Interviewer: The target is a plastocyanin/azurin family copper-binding protein from Methylosinus: MALSFGPSVAAEVRIENFAFTPAHLTVKAGDTIVFVNRDQAPHSIIGAMGKEEIFHSPEQMDEDESFRVTLPRPGEVSFRCGLHSHMSGTISVIP

The starting binder is a nanobody: QVQLVESGGGLVQAGGSLRLSCAASGFTVSDETMHWYRQAPGKEREWVAAILPDGDSTHYADSVKGRFTISRDNAKNTVYLQMNSLKPEDTAVYYCNVLLLLSDGRQEQYWGQGTQVTVSS

The two are predicted to dock like this:
């Protein structure tokens, strides 16, 4: 049994070369996702279900900064970078 | 054809000022987030500043905040970097950069050839 001092992280999304990796992922309701910026340029993460914004990272995540989000409800989440709107992805949240 | 051409670099004494220009063609500057980067000899490239579409928001690296100002002139399709209170550690080749979404769905970064800034003590 491994002990962790932080919250359980179900997935990590890396930001590198102006791309999210993975860009499309599936998690369970209640899971935590960590976005980590590995680019020298700053990024931000804005997530929505339909028209409802459900999370917004700091506006300037510098290199090696991270943002954690816990998604309590099943559904499809779209996310994008607020600085580079062409950068986007999806999270499928299952029960 | 996308092209970025930087100009305005040169030799300046510490405490001085320079304004860099990045003339863009092949896309509309006001539609995209535009960046400045720099690379000093023997160091990795570092991000300097960004200006978001429509010129509403700007972002800066901590090392230049308060001294550098990014701006754009949409009529000239040109981005600027006003550099004040220059320090020897600002010595670098400065590059303009944009990330574009191509018609085939690919995203691609574009870079200029750079302009040299040398700050003497």
């Amino acid at each position: 049994m491994a002990l962790s001092f932080g919250p359980s992280v179900a997935a990590e999304v890396r930001i590198e070369n102006f791309a999210f990796t993975p860009a499309h992922l599936t998690v369970k309701a209640g899971d935590t996702i960590v976005f980590v910026n590995r680019d020298q340029a700053p990024h931000s993460i804005i997530g929505a279900m339909g028209k409802e914004e459900i999370f917004h990272s700091p506006e300037q995540m510098d290199e090696d900064e991270s943002f954690r989000v816990t998604l309590p409800r099943p559904g499809e989440v779209s996310f994008r970078c607020g600085l580079h709107s062409h950068m986007s992805g999806t999270i499928s949240v299952i029960p | 054809q996308v092209q970025l051409v930087e100009s305005g670099g040169g030799l300046v004494q510490a405490g001085g000022s320079l304004r860099l220009s990045c003339a863009a063609s092949g896309f509309t500057v006001s539609d995209e987030t535009m960046h400045w980067y720099r690379q000093a000899p023997g160091k990795e490239r570092e991000w300097v500043a960004a200006i978001l579409p429509d010129g509403d928001s700007t972002h800066y690296a901590d090392s230049v905040k308060g001294r550098f100002t990014i701006s754009r002139d949409n009529a000239k399709n040109t981005v600027y970097l006003q550099m004040n209170s220059l320090k020897p550690e600002d010595t670098a080749v400065y590059y303009c950069n944009v990330l574009l979404l191509l018609s085939d769905g690919r995203q691609e970064q574009y870079w200029g050839q750079g302009t040299q800034v040398t700050v003497s003590s």

Where do they meet?

Designer: On target loops carrying N17, F18, Q40 to P42, E59, Q60, D62, G82 to H84, H86 and M87. All three binder CDRs and some framework residues take part. Numbering runs sequentially along each chain. Every structure and outcome here comes from prediction, with nothing measured.

Interviewer: What does L52→I + Q107→I do?

Designer: Binder L52, in CDR2, rests against target L83, and Q107, in CDR3, against target H86. Predicted affinity increases, making this the incumbent. Both isoleucines keep those partners, and binder W47 gains a backbone hydrogen bond to target Q40. Branched nonpolar side chains may fit these surfaces better, though neither mutation can take sole credit.

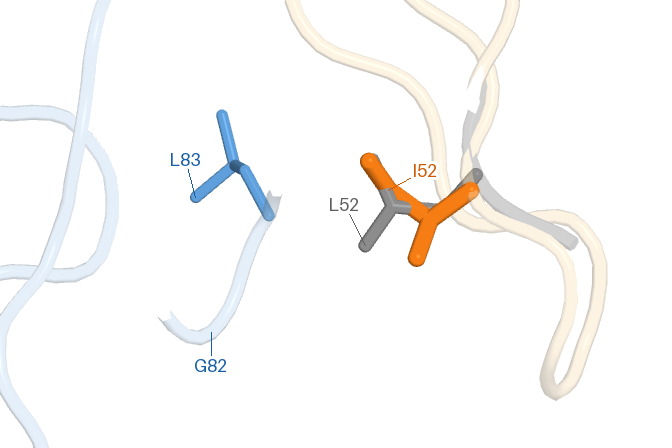
L52→I beside target G82 and L83, with the old side chain gray, the new orange and target residues blue. Each close-up shows one of several predicted models, with close polar atoms joined by dashes; the text counts only contacts that most of the models share.

Interviewer: And L99→S + Q109→M?

Designer: Both sit in CDR3, where L99 touches target F18, H84 and M87, and Q109 touches F18. The variant underperforms badly in silico, with no reliable binding arrangement. Small, polar serine probably covers that largely hydrophobic patch poorly, but methionine could contribute too.

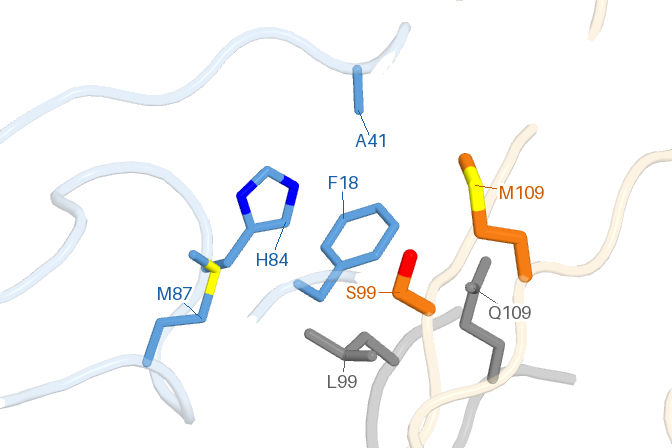
L99→S + Q109→M near target F18, H84 and M87.

Interviewer: What about L99→N alone?

Designer: It replaces the same leucine against target F18, H84 and M87. Predicted affinity decreases sharply, and the binder's placement becomes uncertain. Asparagine is close to leucine in size, which suggests that polarity is the problem.

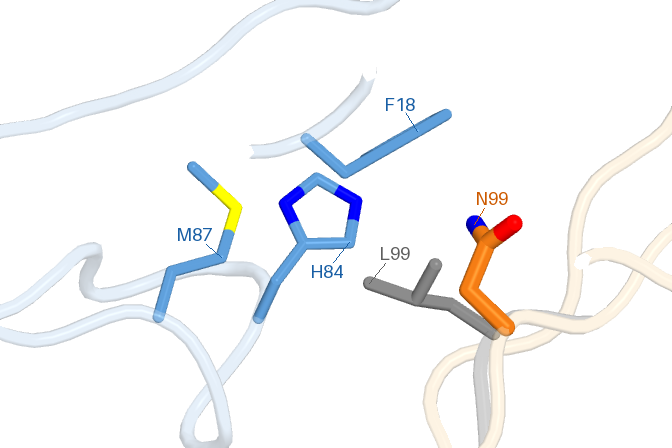
L99→N overlaid on the earlier pose, by target F18, H84 and M87.

Interviewer: How does I52→E fare?

Designer: The isoleucine lies against target L83. The predicted effect is strongly negative. Glutamate forms a salt bridge with target R80, but the binder shifts: its T33 and H35 lose their hydrogen bonds to the L83 backbone and H84 respectively. New contacts with L83 apparently cannot make up for that.

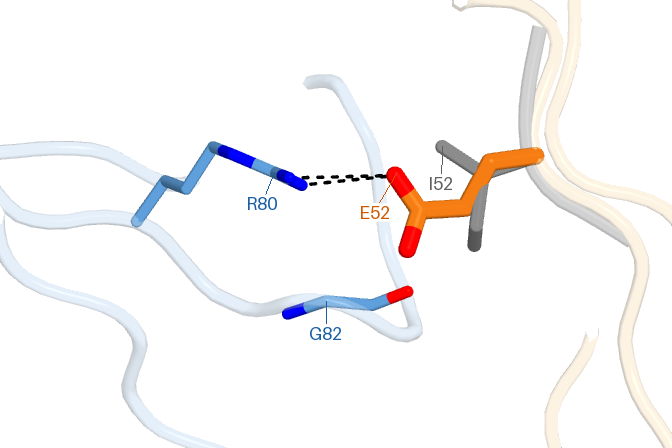
I52→E near target R80 and G82, with the old binder overlaid on the new pose.

Interviewer: What happens with H35→F?

Designer: Binder H35, in CDR1, both presses against target H84 and hydrogen-bonds to it. Predicted affinity falls steeply, and no convincing complex emerges. Phenylalanine offers a ring without histidine's nitrogens, so the missing bond or the extra bulk is a likely cause.

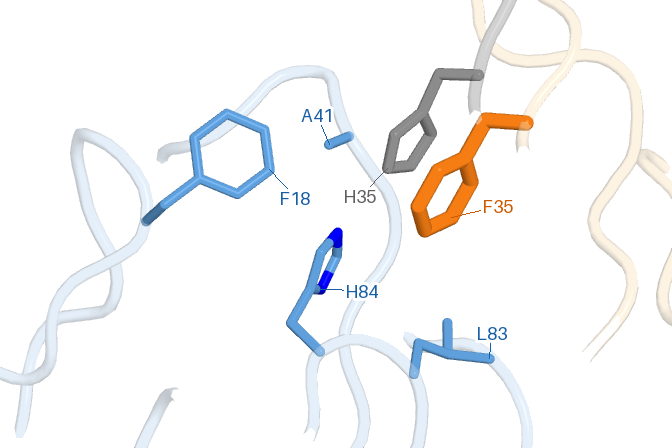
H35→F among target F18, A41, L83 and H84.

Interviewer: And E32→D + L101→I?

Designer: Both face target H86: E32 hydrogen-bonds to it from CDR1, and L101 leans on it from CDR3. This pair does far worse in silico, leaving the pose unresolved. Shorter reach at 32 or branching near the backbone at 101 might disturb that contact, but the two cannot be separated.

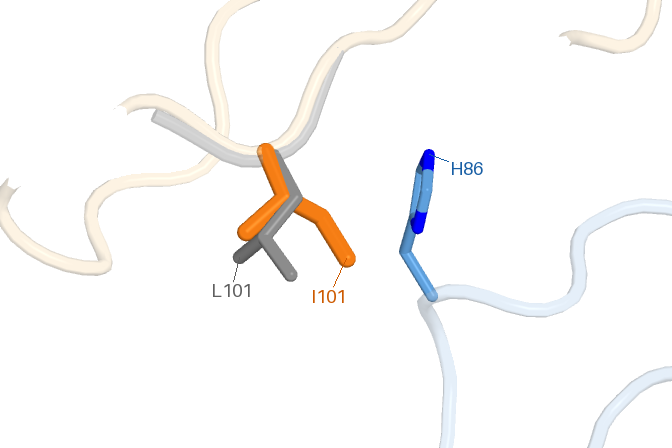
L101→I overlaid on the earlier pose, beside target H86.

Interviewer: What about E32→H + L100→Y?

Designer: E32 has that bond to target H86, which CDR3's L100 only grazes. The predicted effect is heavily negative, without a dependable pose. Losing the carboxylate could matter, as could crowding by the tyrosine.

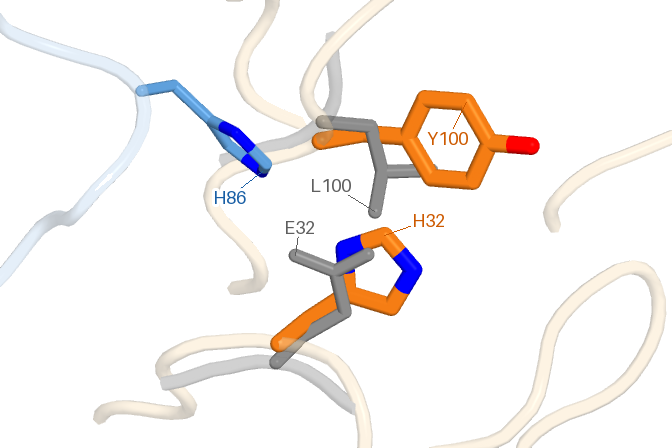
E32→H + L100→Y overlaid on the earlier pose, near target H86.

Interviewer: What does S57→K + L101→K bring?

Designer: Binder S57, in CDR2, has no consistent partner, while L101 touches target H86. The variant outperforms the incumbent in silico and replaces it. K57 remains without steady contact, and K101 still lies against H86, plausibly using its hydrocarbon stem. Added positive charge may suit a target with acidic residues, but no new contact explains the gain.

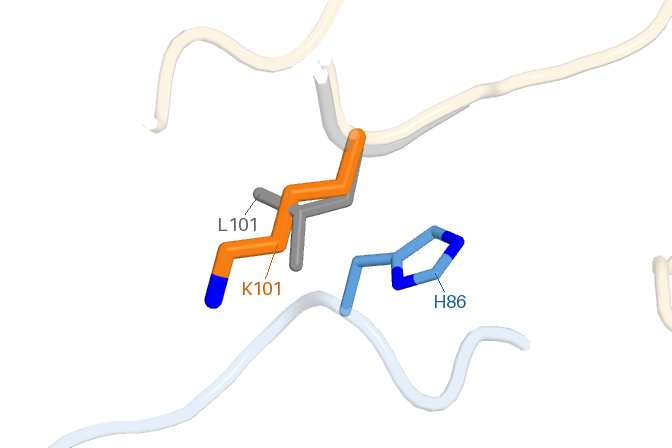
L101→K beside target H86.

Interviewer: How about H35→Y + L100→M?

Designer: H35 holds target H84 through packing and a hydrogen bond, while L100 just brushes target H86. Predicted affinity decreases greatly, and the binder finds no clear position. Tyrosine can hydrogen-bond, but at a longer reach. Together with the phenylalanine result, this suggests histidine's size and geometry matter, although methionine's share is unknown.

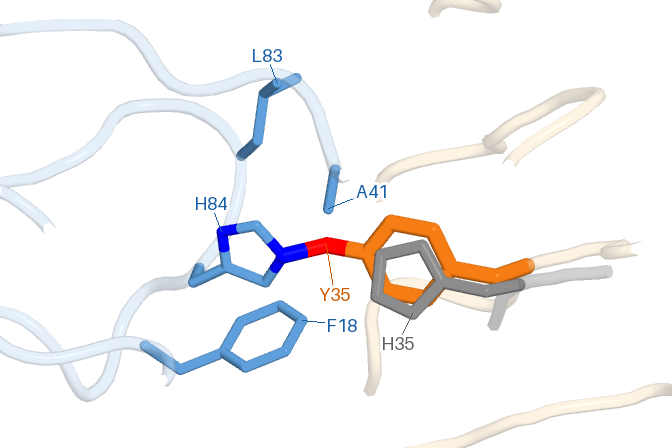
H35→Y among target F18, A41, L83 and H84.

Interviewer: And T33→Q + L100→Y?

Designer: CDR1's T33 hydrogen-bonds to the target L83 backbone and nestles against H84, while L100 hardly reaches target H86. The variant underperforms by a wide margin in silico, with no trustworthy pose. Glutamine may be too long for threonine's bond. However, Y100 appears in both this and an earlier poor variant, so it is also suspect.

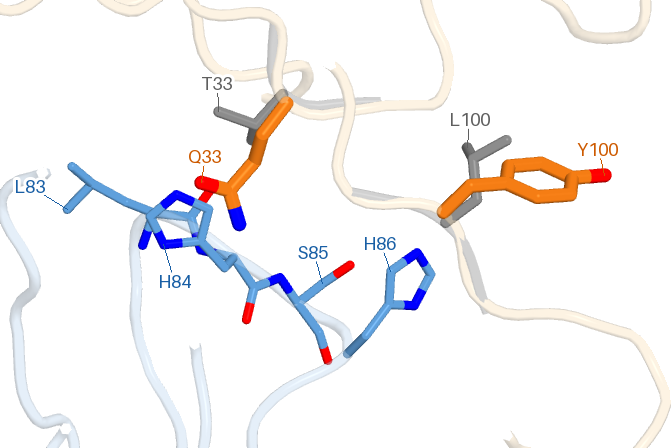
T33→Q + L100→Y overlaid on the earlier pose, along target L83 to H86.

Interviewer: What does L99→P do?

Designer: In the incumbent, L99 contacts target F18 and H84. Predicted affinity increases, and proline is carried forward. It touches only F18, which binder I107 now also reaches, while W47 loses its backbone bond to target Q40. Unlike serine or asparagine, proline keeps the position nonpolar, and its rigidity may hold CDR3 in a useful shape.

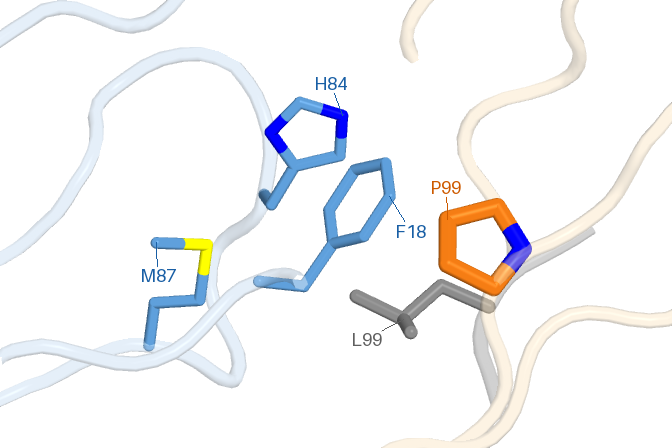
L99→P near target F18, H84 and M87.

Interviewer: What about E32→K + T33→D?

Designer: By now E32 scarcely meets target H86, while T33 still engages the target's L83 backbone and H84. The predicted effect is large and negative. K32 has no lasting partner, and D33 touches H84 without the backbone bond. Binder H35 loses its bond to H84, and K101 leaves H86, despite new CDR3 bonds to target N17. Aspartate's lack of a hydroxyl donor is one plausible cause.

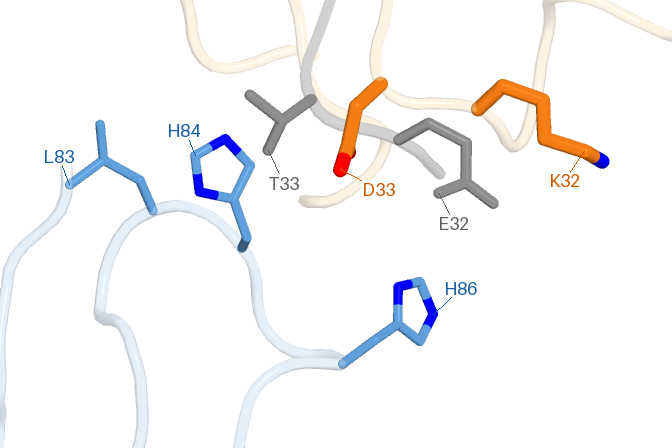
E32→K + T33→D near target L83, H84 and H86.

Interviewer: And P99→M?

Designer: The proline sits against target F18. Methionine underperforms it in silico. It still touches F18, but binder I107 no longer does, supporting the idea that proline helps position the rest of the loop.

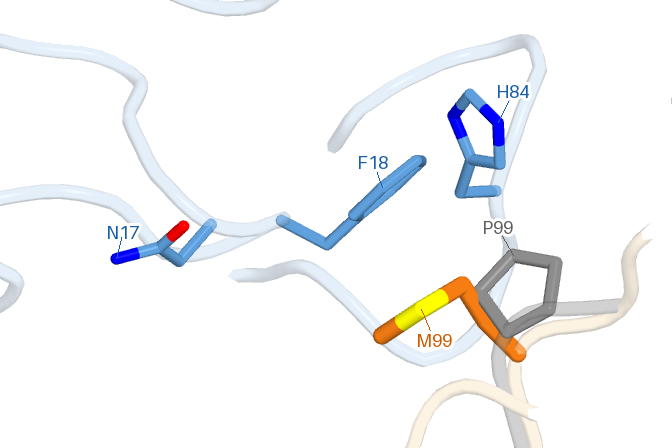
P99→M near target N17, F18 and H84.

Interviewer: How does I52→K + K101→F compare?

Designer: I52 meets target L83, and K101 meets target H86. Predicted affinity decreases. Both partners are retained, and K52 adds a hydrogen bond to the target G82 backbone. Yet binder H35 stops packing against H84, and I107 against H86. Those losses may outweigh the new bond, with either mutation potentially responsible.

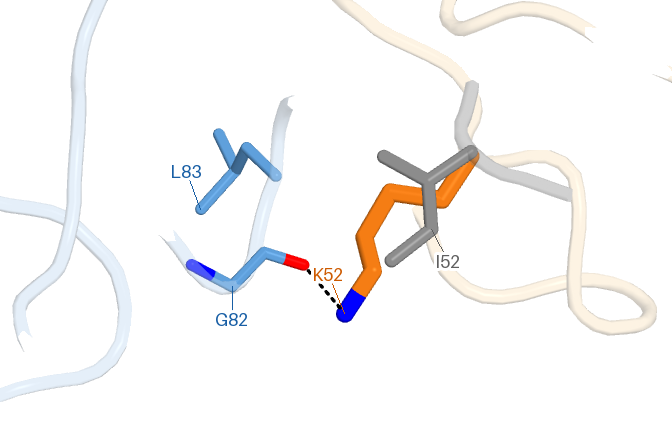
I52→K beside target G82 and L83.

Interviewer: What happens with T33→M + I107→N?

Designer: T33 engages the target's L83 backbone and H84, while I107 spans target F18 and H86. In silico, the variant falls far behind. The pose moves, M33 contacts F18 and H84, and N107 hydrogen-bonds to target N17. Threonine's bond disappears, as does binder R45's backbone bond to target Q40. Again, bonds to N17 seem a poor exchange for the original contacts.

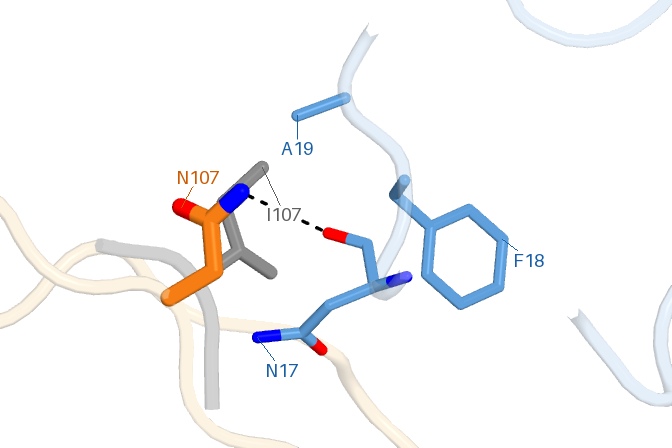
I107→N near target N17, F18 and A19, with the old binder overlaid on the new pose.

Interviewer: And I107→V?

Designer: Isoleucine bridges target F18 and H86. Predicted affinity is essentially unchanged, so the incumbent stays. Valine reaches both residues, suggesting that the extra carbon adds little.

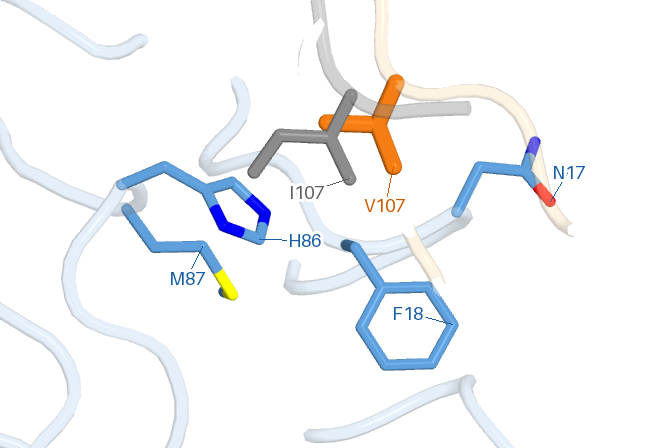
I107→V near target N17, F18, H86 and M87.

Interviewer: What about E32→D + I52→V?

Designer: E32 only skims target H86, and I52 rests on target L83. The predicted effect is neutral, and neither mutation is kept. D32 has no stable contact, while V52 retains L83. Aspartate's tolerance here casts suspicion on isoleucine in the earlier E32→D + L101→I pair, though the surrounding design has since changed.

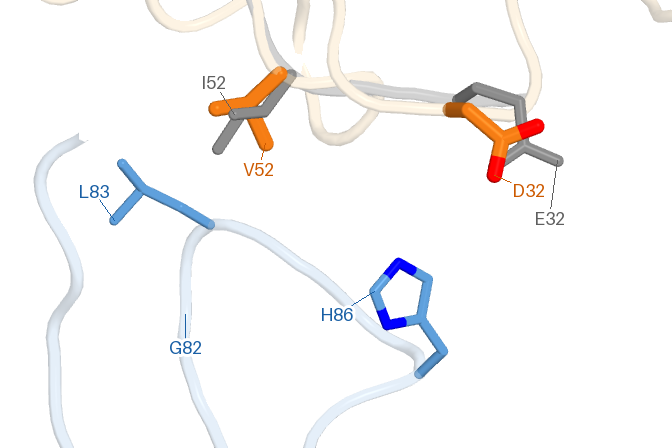
E32→D + I52→V near target G82, L83 and H86.

Interviewer: Which design comes out best overall?

Designer: The one carrying L52→I + S57→K + L99→P + L101→K + Q107→I, which far outperforms the start in silico and has a confidently predicted interface: QVQLVESGGGLVQAGGSLRLSCAASGFTVSDETMHWYRQAPGKEREWVAAIIPDGDKTHYADSVKGRFTISRDNAKNTVYLQMNSLKPEDTAVYYCNVPLKLSDGRIEQYWGQGTQVTVSS

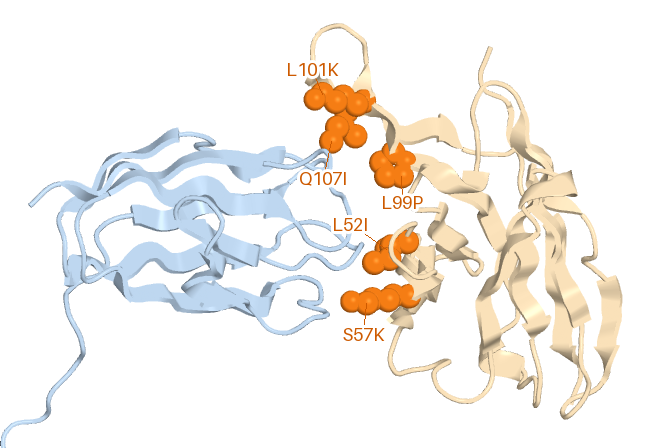
The final complex, with the target pale blue, the binder pale orange and side chains that differ from the start as orange spheres.

Interviewer: So what does this target want from a binder?

Designer: The predictions favor keeping binder T33 and H35, compact hydrogen-bonding residues that hold the target's L83 backbone and H84. Around them, they favor a branched nonpolar residue at 52 against target L83, proline at 99 against F18, and isoleucine or valine at 107 across F18 and H86. Lysine at 101 suits H86, though its benefit is inseparable from that of K57.

Binder R45, W47, H59 and Y60 supply further contacts around target Q40 to P42, E59 and Q60, but are never varied. Neither is binder D62, which lies near the like charge of target D62.

The predictions argue against polar residues at 99, glutamate at 52 and larger rings at 35, and they urge caution with replacing T33 or placing tyrosine at 100. A new salt bridge or hydrogen bond appears to be worth little if it disrupts the hold on target L83 and H84.